Mutating a Nanobody Against a MoaD/ThiS Family Protein

The target is a MoaD/ThiS family protein, or possibly one domain of it, from unclassified Elusimicrobiota. The site of interest combines helical surface, a short strand and neighbouring loops.

Target sequence: MRRRIELYGRLRDAGQGAVLSVILPENATARQVLDAVGSALGPNASLLHGCVLADGENVLSAREQVPSKGRLAVLPPVCGG

Starting nanobody sequence: QLQLVESGGGLVQPGGSLRLSCEASGSTDDIISMAWYRQAPGKQRELVAWINTPGETEYADSVKGRFTISRDNAKNTVYLQMNSLRPEDTAIYYCAALGWLGLGLTEHWGKGTPVTVSS

Modelled complex:
């Protein structure tokens, strides 16, 4: 299943554009989405450190299933110690 | 916690070969990609080779055809086979891994292994 993943912040400068298309399993978790994004970014995956996945409303936890439809976005986090 | 230990560096003559190893231990199920970087004196750290969990690879242009990154199916160990070495390959080589730590993806680094290519 292909999903379009929006990229924000420094991720837009990675040369892949503002949107990635990735292949996901049925009922993918947020962790699985970020893993697929990392694979698609290649060596630029290092820019994912500290990033989170959000749907249009909420930051999703790593084990949470993503909505089957709608927008998915990778957001740089507010880093805290 | 994820720990990375590089080995295999040393002194070698131009045209020679070395094989670097990076052994990951700890929370290794959380790794999504690994890479080799290098830093020569007075230069910025640069990517040399990258490999992800499915086995896709990428290389810096300066090393294509000479270096090969590979992964041992037995565990999260990656290798860098360096052939046809040149003095310009002299650097400290660092292993890096992108993996999960708690709630987020985190980049982890080894201490580095020095490689010197010289007569």
């Amino acid at each position: 299943m292909r999903r379009r993943i929006e990229l924000y912040g420094r991720l837009r400068d990675a040369g892949q554009g503002a949107v990635l298309s990735v292949i996901l399993p049925e009922n993918a978790t947020a962790r699985q989405v970020l893993d697929a994004v990392g694979s698609a970014l290649g060596p630029n995956a290092s820019l994912l450190h500290g990033c989170v996945l959000a749907d249009g409303e909420n930051v999703l936890s790593a084990r949470e299933q993503v909505p089957s439809k709608g927008r998915l976005a990778v957001l740089p986090p507010v880093c805290g110690g | 916690q994820l720990q990375l230990v590089e080995s295999g560096g040393g002194l070698v003559q131009p045209g020679g070969s070395l094989r670097l190893s990076c052994e990951a231990s700890g929370s290794t199920d959380d790794i999504i990609s690994m890479a080799w970087y290098r830093q020569a004196p007075g230069k910025q750290r640069e990517l040399v080779a990258w490999i992800n969990t499915p086995g896709e690879t990428e290389y810096a242009d300066s090393v294509k055809g000479r270096f090969t990154i590979s992964r041992d199916n037995a565990k999260n160990t990656v290798y860098l086979q360096m052939n046809s070495l040149r003095p310009e390959d002299t650097a400290i080589y660092y292993c890096a891994a992108l993996g999960w730590l708690g709630l987020g993806l985190t980049e982890h680094w080894g201490k580095g292994t020095p490689v010197t290519v010289s007569s």

The site's helical part includes Arg31, Leu34, Ser39 and Leu48. His49 lies in a loop leading into the strand from Gly50 to Val52, and another loop carries Ser61, Ala62 and Arg63. Numbering is sequential along each chain and follows no antibody scheme.

All structures and binding effects here come from computation, and none has been measured. Each design is made from and compared with the baseline, the best design so far. At first this is the starting nanobody, which cannot be placed on the target with confidence.

1. Problem: L105Q puts a polar amide in CDR3, the binder's third binding loop, where Leu105 has no reliable contacts. How does the design compare with the baseline? Solution: It comes out behind in the prediction and is dropped. Its placement is also uncertain, so no contact explains the result.

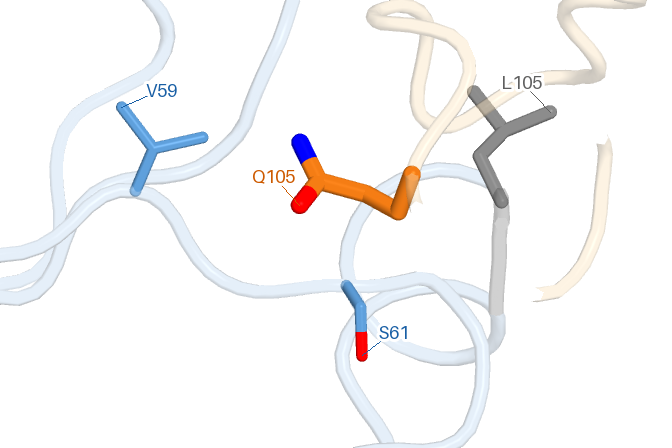
L105Q near target Val59 and Ser61, with the old binder laid onto the new pose (old side chain gray, new one orange, target residues blue). The close-ups each come from a single predicted structure, whose polar contacts are dashed; the discussion ignores those that don't recur across predictions.

2. Problem: L105Y/E107R adds an aromatic ring to CDR3 and reverses a charge, at positions with no established partners. What happens to predicted affinity? Solution: It is lower, and the baseline stays. No dependable pose emerges, and the effects of the two mutations cannot be separated.

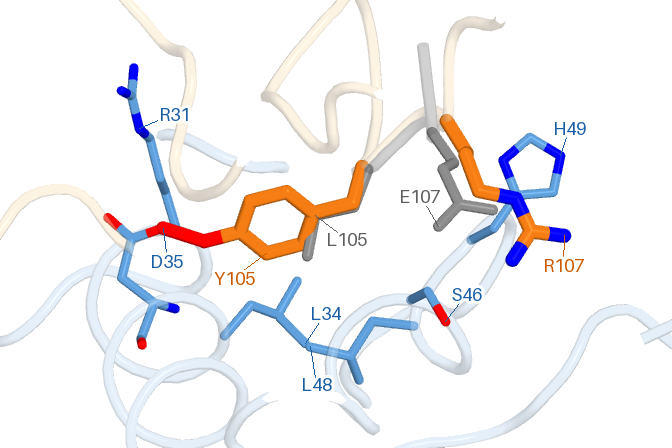
L105Y/E107R with target Arg31, Leu34, Asp35, Ser46, Leu48 and His49.

3. Problem: P54T/L105T puts threonines in place of a rigid CDR2 proline and the CDR3 leucine, neither with known contacts. Is this expected to help or hurt? Solution: It is expected to hurt, so neither is kept. The binder's position remains unresolved, as does the cause.

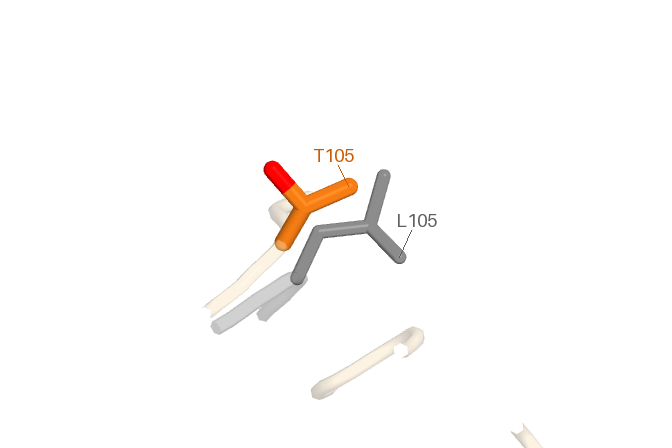
L105T, with the old binder laid onto the new pose and no target residue near enough to draw.

4. Problem: S33G/L105D removes a CDR1 side chain and adds a negative charge to CDR3, again where contacts are unknown. Which way does computed binding move? Solution: It goes down, and the pair is discarded. There is no trustworthy interface from which to read a reason.

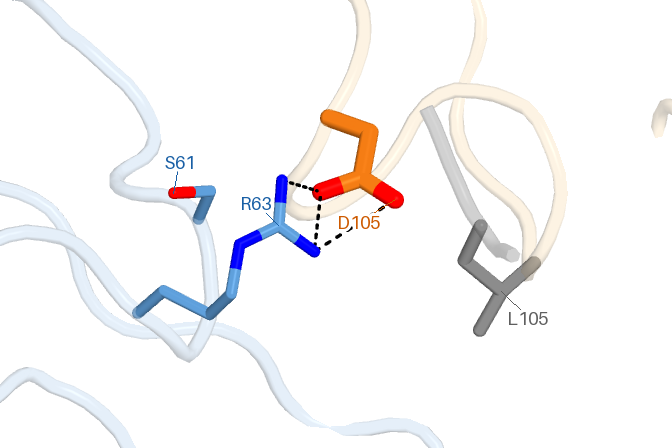
L105D near target Ser61 and Arg63, with the old binder laid onto the new pose.

5. Problem: W100K/L105Q exchanges two hydrophobic CDR3 residues, both without assigned partners, for a charged one and a polar one. How does it fare? Solution: The pair is predicted to impair binding and is set aside. Losing nonpolar surface may matter, but the pose is too doubtful to tell.

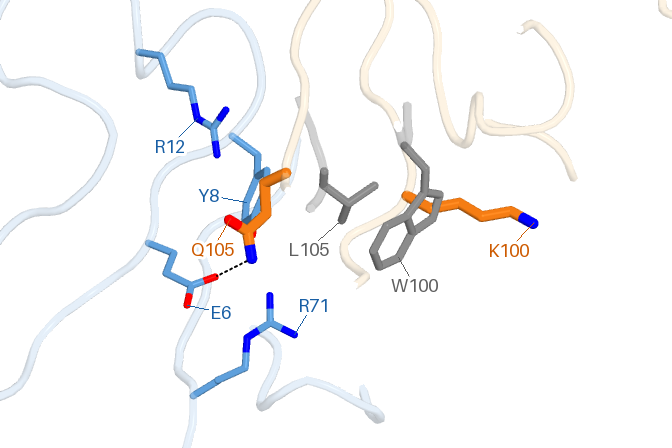
W100K/L105Q near target Glu6, Tyr8, Arg12 and Arg71, with the old binder laid onto the new pose.

6. Problem: W50N/T106W takes a tryptophan out of CDR2 and puts one into CDR3. Neither old residue has defined contacts. What does the trade do? Solution: Predicted affinity is lower, leaving the starting nanobody as the baseline. The placement is still too unsure to explain why.

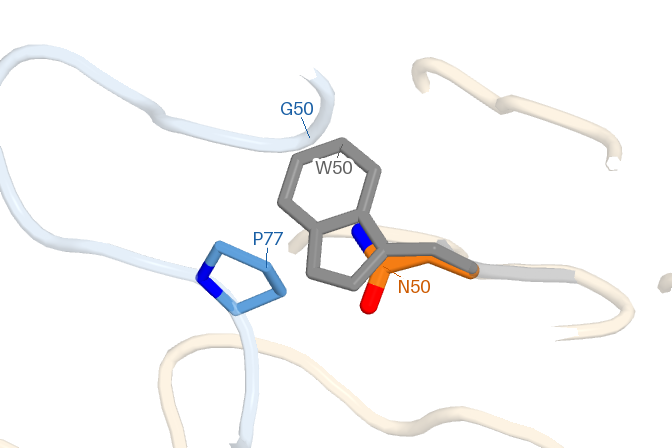
W50N near target Gly50 and Pro77, with the old binder laid onto the new pose.

7. Problem: G104R/E107L replaces a flexible glycine with arginine and an acid with leucine, at CDR3 positions with no settled partners. How does the prediction respond? Solution: The design comes out far ahead in the prediction and becomes the baseline, now with a credible pose. Binder Arg104 hydrogen bonds to the backbone of target Gly50 and lies against Gly50 and Val52. Binder Leu107 rests on target His49 and hydrogen bonds to it through its own backbone. Together they probably fasten CDR3 along the target's strand, though this comparison cannot divide the credit.

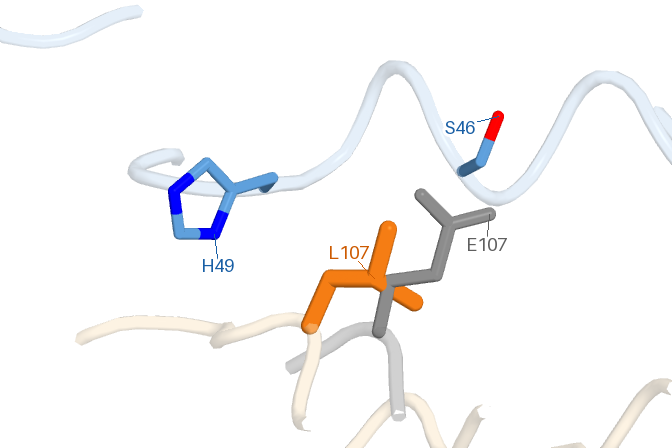
E107L beside target Ser46 and His49.

8. Problem: L107W enlarges the binder leucine that touches and hydrogen bonds to target His49. What does an indole ring do here? Solution: Computed binding goes down sharply, so leucine stays. The binder can no longer be placed reliably, perhaps because the bulky ring fits poorly beside the histidine.

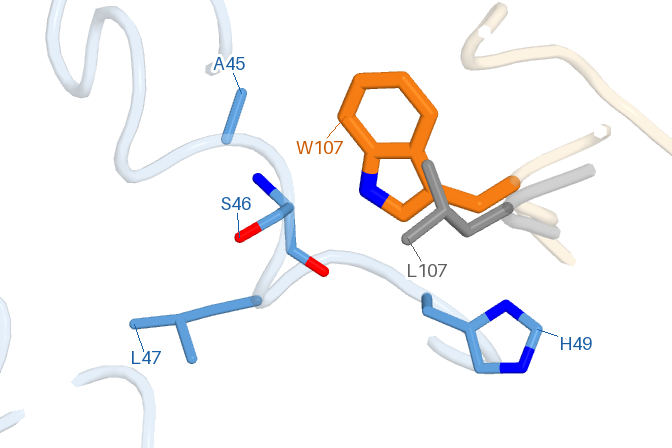
L107W with target Ala45, Ser46, Leu47 and His49.

9. Problem: L105V shortens binder Leu105, which now contacts target Leu34 and Leu48 while its backbone hydrogen bonds with the backbones of target Gly50 and Cys51. Is predicted affinity higher or lower? Solution: It is higher, and Val105 joins the baseline. Valine keeps the backbone bonds and the Leu48 contact but no longer reaches Leu34. Being both nonpolar and branched at the beta carbon, it may favor an extended backbone while preserving enough hydrophobic contact. The earlier mutations here were made in a binder with no settled pose, so they are not direct comparisons.

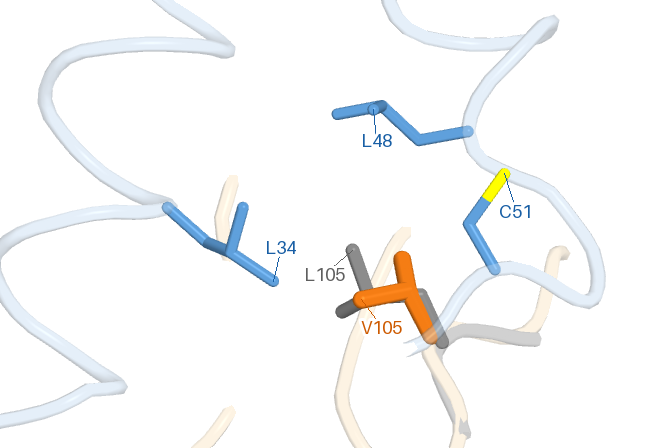
L105V with target Leu34, Leu48 and Cys51.

10. Problem: R104L puts a hydrophobic side chain where binder Arg104 hydrogen bonds to target Gly50 and leans on Gly50 and Val52. What follows? Solution: Predicted affinity is much lower, and arginine is retained. Leucine only grazes target Gly50, Cys51 and Val52. Elsewhere, binder Ile32 gains contact with target Leu34 and binder Trp100 with target Ser61, while binder Asp30 loses its salt bridge to target Arg31. The added packing apparently cannot make up for the lost polar bonds and looser contact with the strand.

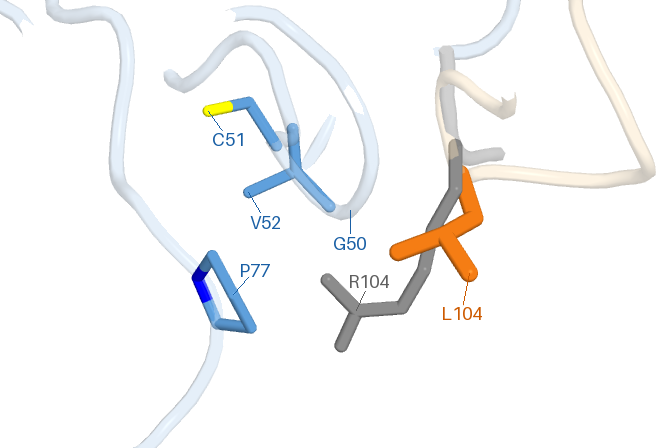
R104L with target Gly50, Cys51, Val52 and Pro77.

11. Problem: W100V substitutes a small hydrophobic residue for the CDR3 tryptophan that lies across target Ala30, Arg31, Leu34 and Ala62. How does valine compare? Solution: It falls far behind in the prediction and is not kept. The pose becomes uncertain. Valine is probably too small to span the target's helix and loop as the broad ring does.

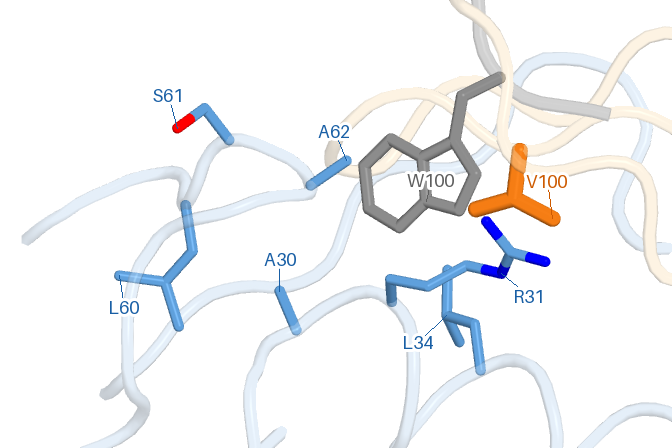
W100V laid onto the earlier pose, near target Ala30, Arg31, Leu34 and Ala62.

12. Problem: W100K offers that same target patch a long, flexible lysine in place of the tryptophan. What is the expected effect? Solution: It is expected to hurt greatly, so Trp100 remains. Again no reliable placement is found. Length alone seems a poor substitute for a flat aromatic surface, and a positive charge may be unwelcome near target Arg31.

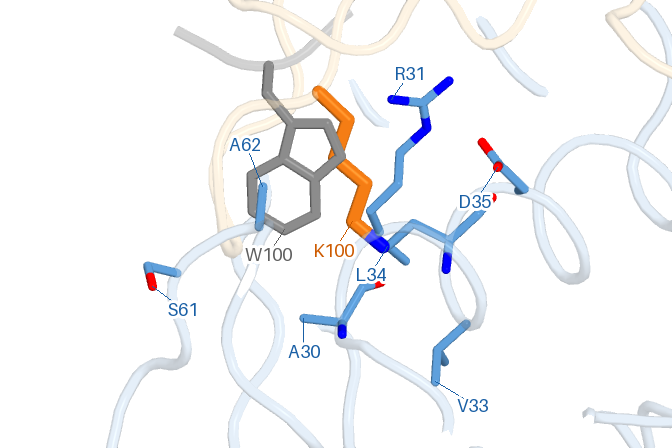
W100K laid onto the earlier pose, near target Ala30, Arg31, Leu34, Asp35 and Ala62.

13. Problem: N52Y replaces the CDR2 asparagine that hydrogen bonds to target Ser39. Where does tyrosine take computed binding? Solution: It goes far down, and the baseline is unchanged. Tyr52 sits against target Asp35 instead, and the binder adopts a different pose. The likely reading is that a short polar group fits beside Ser39, whereas a large ring forces a rearrangement.

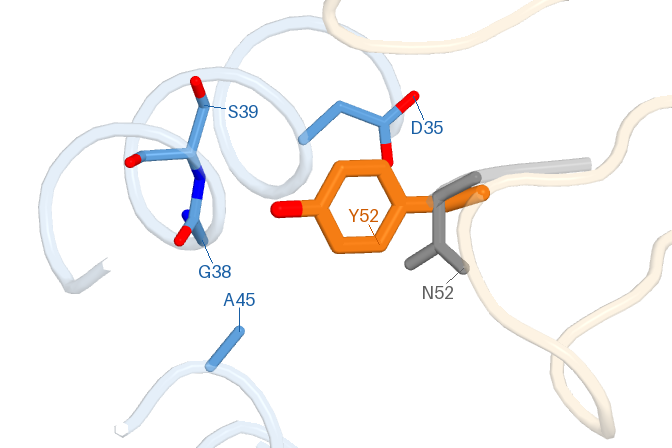
N52Y near target Asp35, Gly38, Ser39 and Ala45, with the old binder laid onto the new pose.

14. Problem: I31E puts an acid in CDR1, where the backbone of binder Ile31 hydrogen bonds to target Arg31. How does the design fare? Solution: The mutation is predicted to impair binding severely and is dropped. Confidence in the pose is lost, so contacts cannot supply the reason. Isoleucine may help shape the loop, and placing opposite charges near each other does not guarantee a salt bridge.

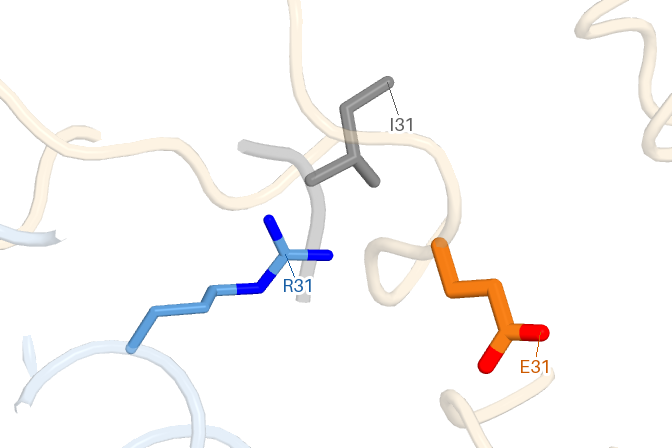
I31E laid onto the earlier pose, beside target Arg31.

15. Problem: T106I swaps a CDR3 threonine, which only brushes target His49, for isoleucine. What happens to computed binding? Solution: It goes up, and Ile106 is carried into the baseline. The new side chain settles against His49. Isoleucine keeps threonine's branching but offers more nonpolar surface, which probably covers the histidine ring better.

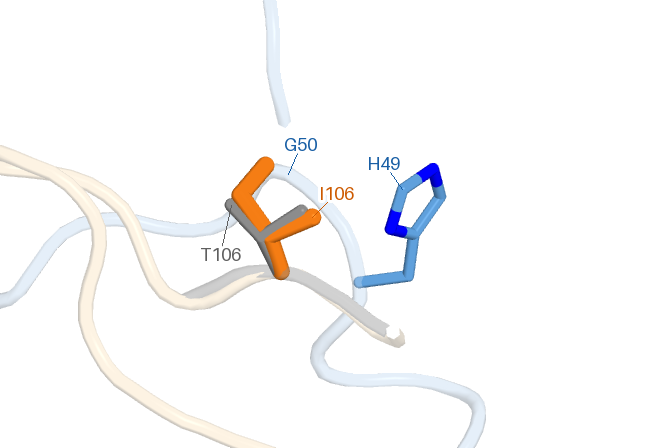
T106I beside target His49 and Gly50.

16. Problem: L107Y brings a phenol ring to the position where binder Leu107 contacts target His49 by side chain and backbone. Does it come out ahead or behind? Solution: It comes out behind in the prediction, and leucine stays. Tyrosine keeps both interactions with His49 and also reaches target Ser46, so the contacts do not explain the loss. Taken with the tryptophan result, this suggests that an aliphatic residue suits the position better than an aromatic one.

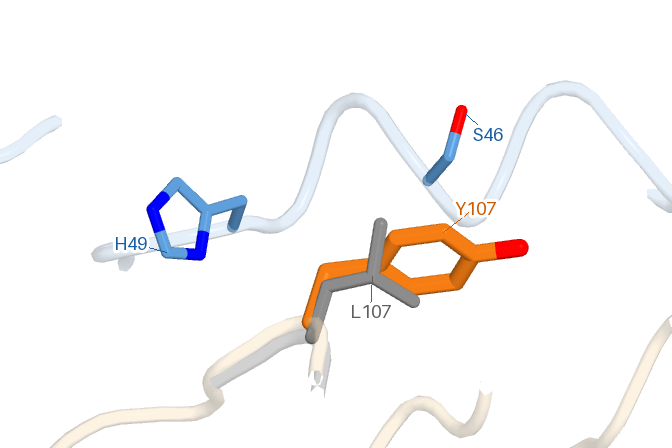
L107Y beside target Ser46 and His49.

17. Problem: R104P/L107E changes both the binder arginine at target Gly50 and Val52 and the binder leucine at target His49, returning the latter to its original acid. What is the result? Solution: Predicted affinity is far lower, and the design is rejected. It has no dependable pose. Proline cannot make arginine's hydrogen bond and glutamate offers less nonpolar surface than leucine, so either or both may be responsible.

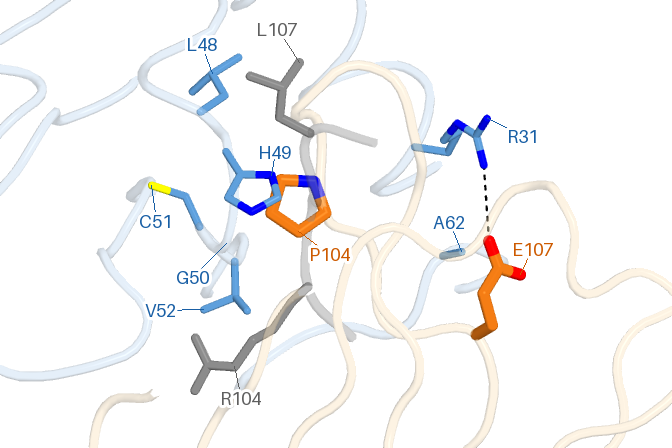
R104P/L107E with target Arg31, Leu48, His49, Gly50, Cys51, Val52 and Ala62.

18. Problem: R104G restores the original glycine in place of the binder arginine that meets target Gly50 and Val52. How does this single reversal compare? Solution: Computed binding goes down steeply, and the baseline stands. Glycine makes only faint contact with target Cys51 and Val52, and binder Glu56 loses its hydrogen bond to target Ser39. Since Leu107 is still present, arginine appears to matter in its own right, probably by holding the strand in a way that neither glycine nor leucine can.

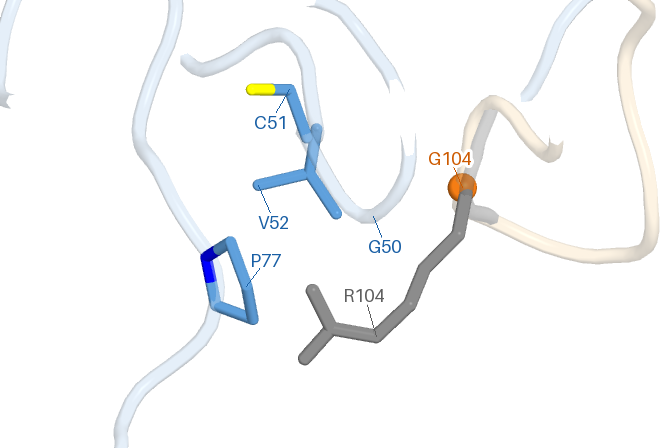
R104G with target Gly50, Cys51, Val52 and Pro77.

The best design overall carries G104R/L105V/T106I/E107L. It comes out far ahead of the starting nanobody in the prediction, and its interface is modelled with confidence.

Final nanobody sequence: QLQLVESGGGLVQPGGSLRLSCEASGSTDDIISMAWYRQAPGKQRELVAWINTPGETEYADSVKGRFTISRDNAKNTVYLQMNSLRPEDTAIYYCAALGWLGLRVILHWGKGTPVTVSS

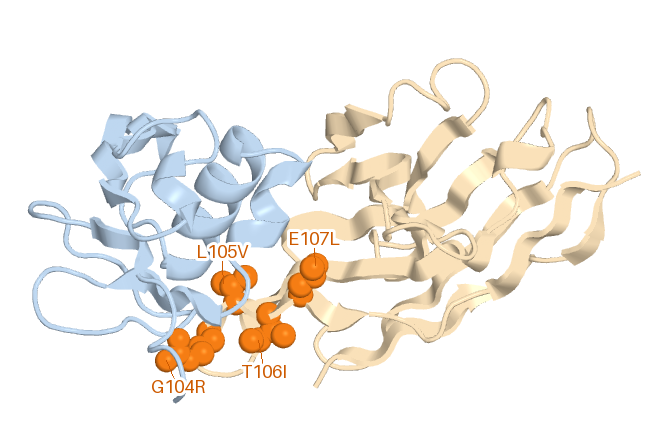
The whole final complex, with the target pale blue, the binder pale orange and the side chains that differ from the start as orange spheres.

The predictions favor a binder whose CDR3 runs along target His49 to Val52. They prefer arginine at binder position 104, where it hydrogen bonds to the target backbone, and valine at 105, where it pairs with the strand and touches target Leu48. Around target His49 they favor aliphatic side chains, with isoleucine at binder position 106 and leucine at 107. Binder position 100 does best with the broad tryptophan ring across target Ala30, Arg31, Leu34 and Ala62, and position 52 with the small, polar asparagine facing target Ser39.

Other modelled contacts complete the interface, though these positions are never mutated alone. Binder Leu47, Trp50 and Glu58 gather around target Pro43, binder Leu98 meets target Ala45 and Leu48, and binder Leu103 meets target Val59 and Ser61. Binder Glu56 hydrogen bonds to target Ser39, and the backbone of binder Asp29 to target Arg31. In the final model, binder Asp30 forms its salt bridge with target Arg63.

On the binder, the predictions advise against aromatic rings at 107, leucine or glycine at 104, valine or lysine at 100, tyrosine at 52 and glutamate at 31. They favor modest aliphatic adjustments that leave Arg104, Trp100 and the backbone pairing in place.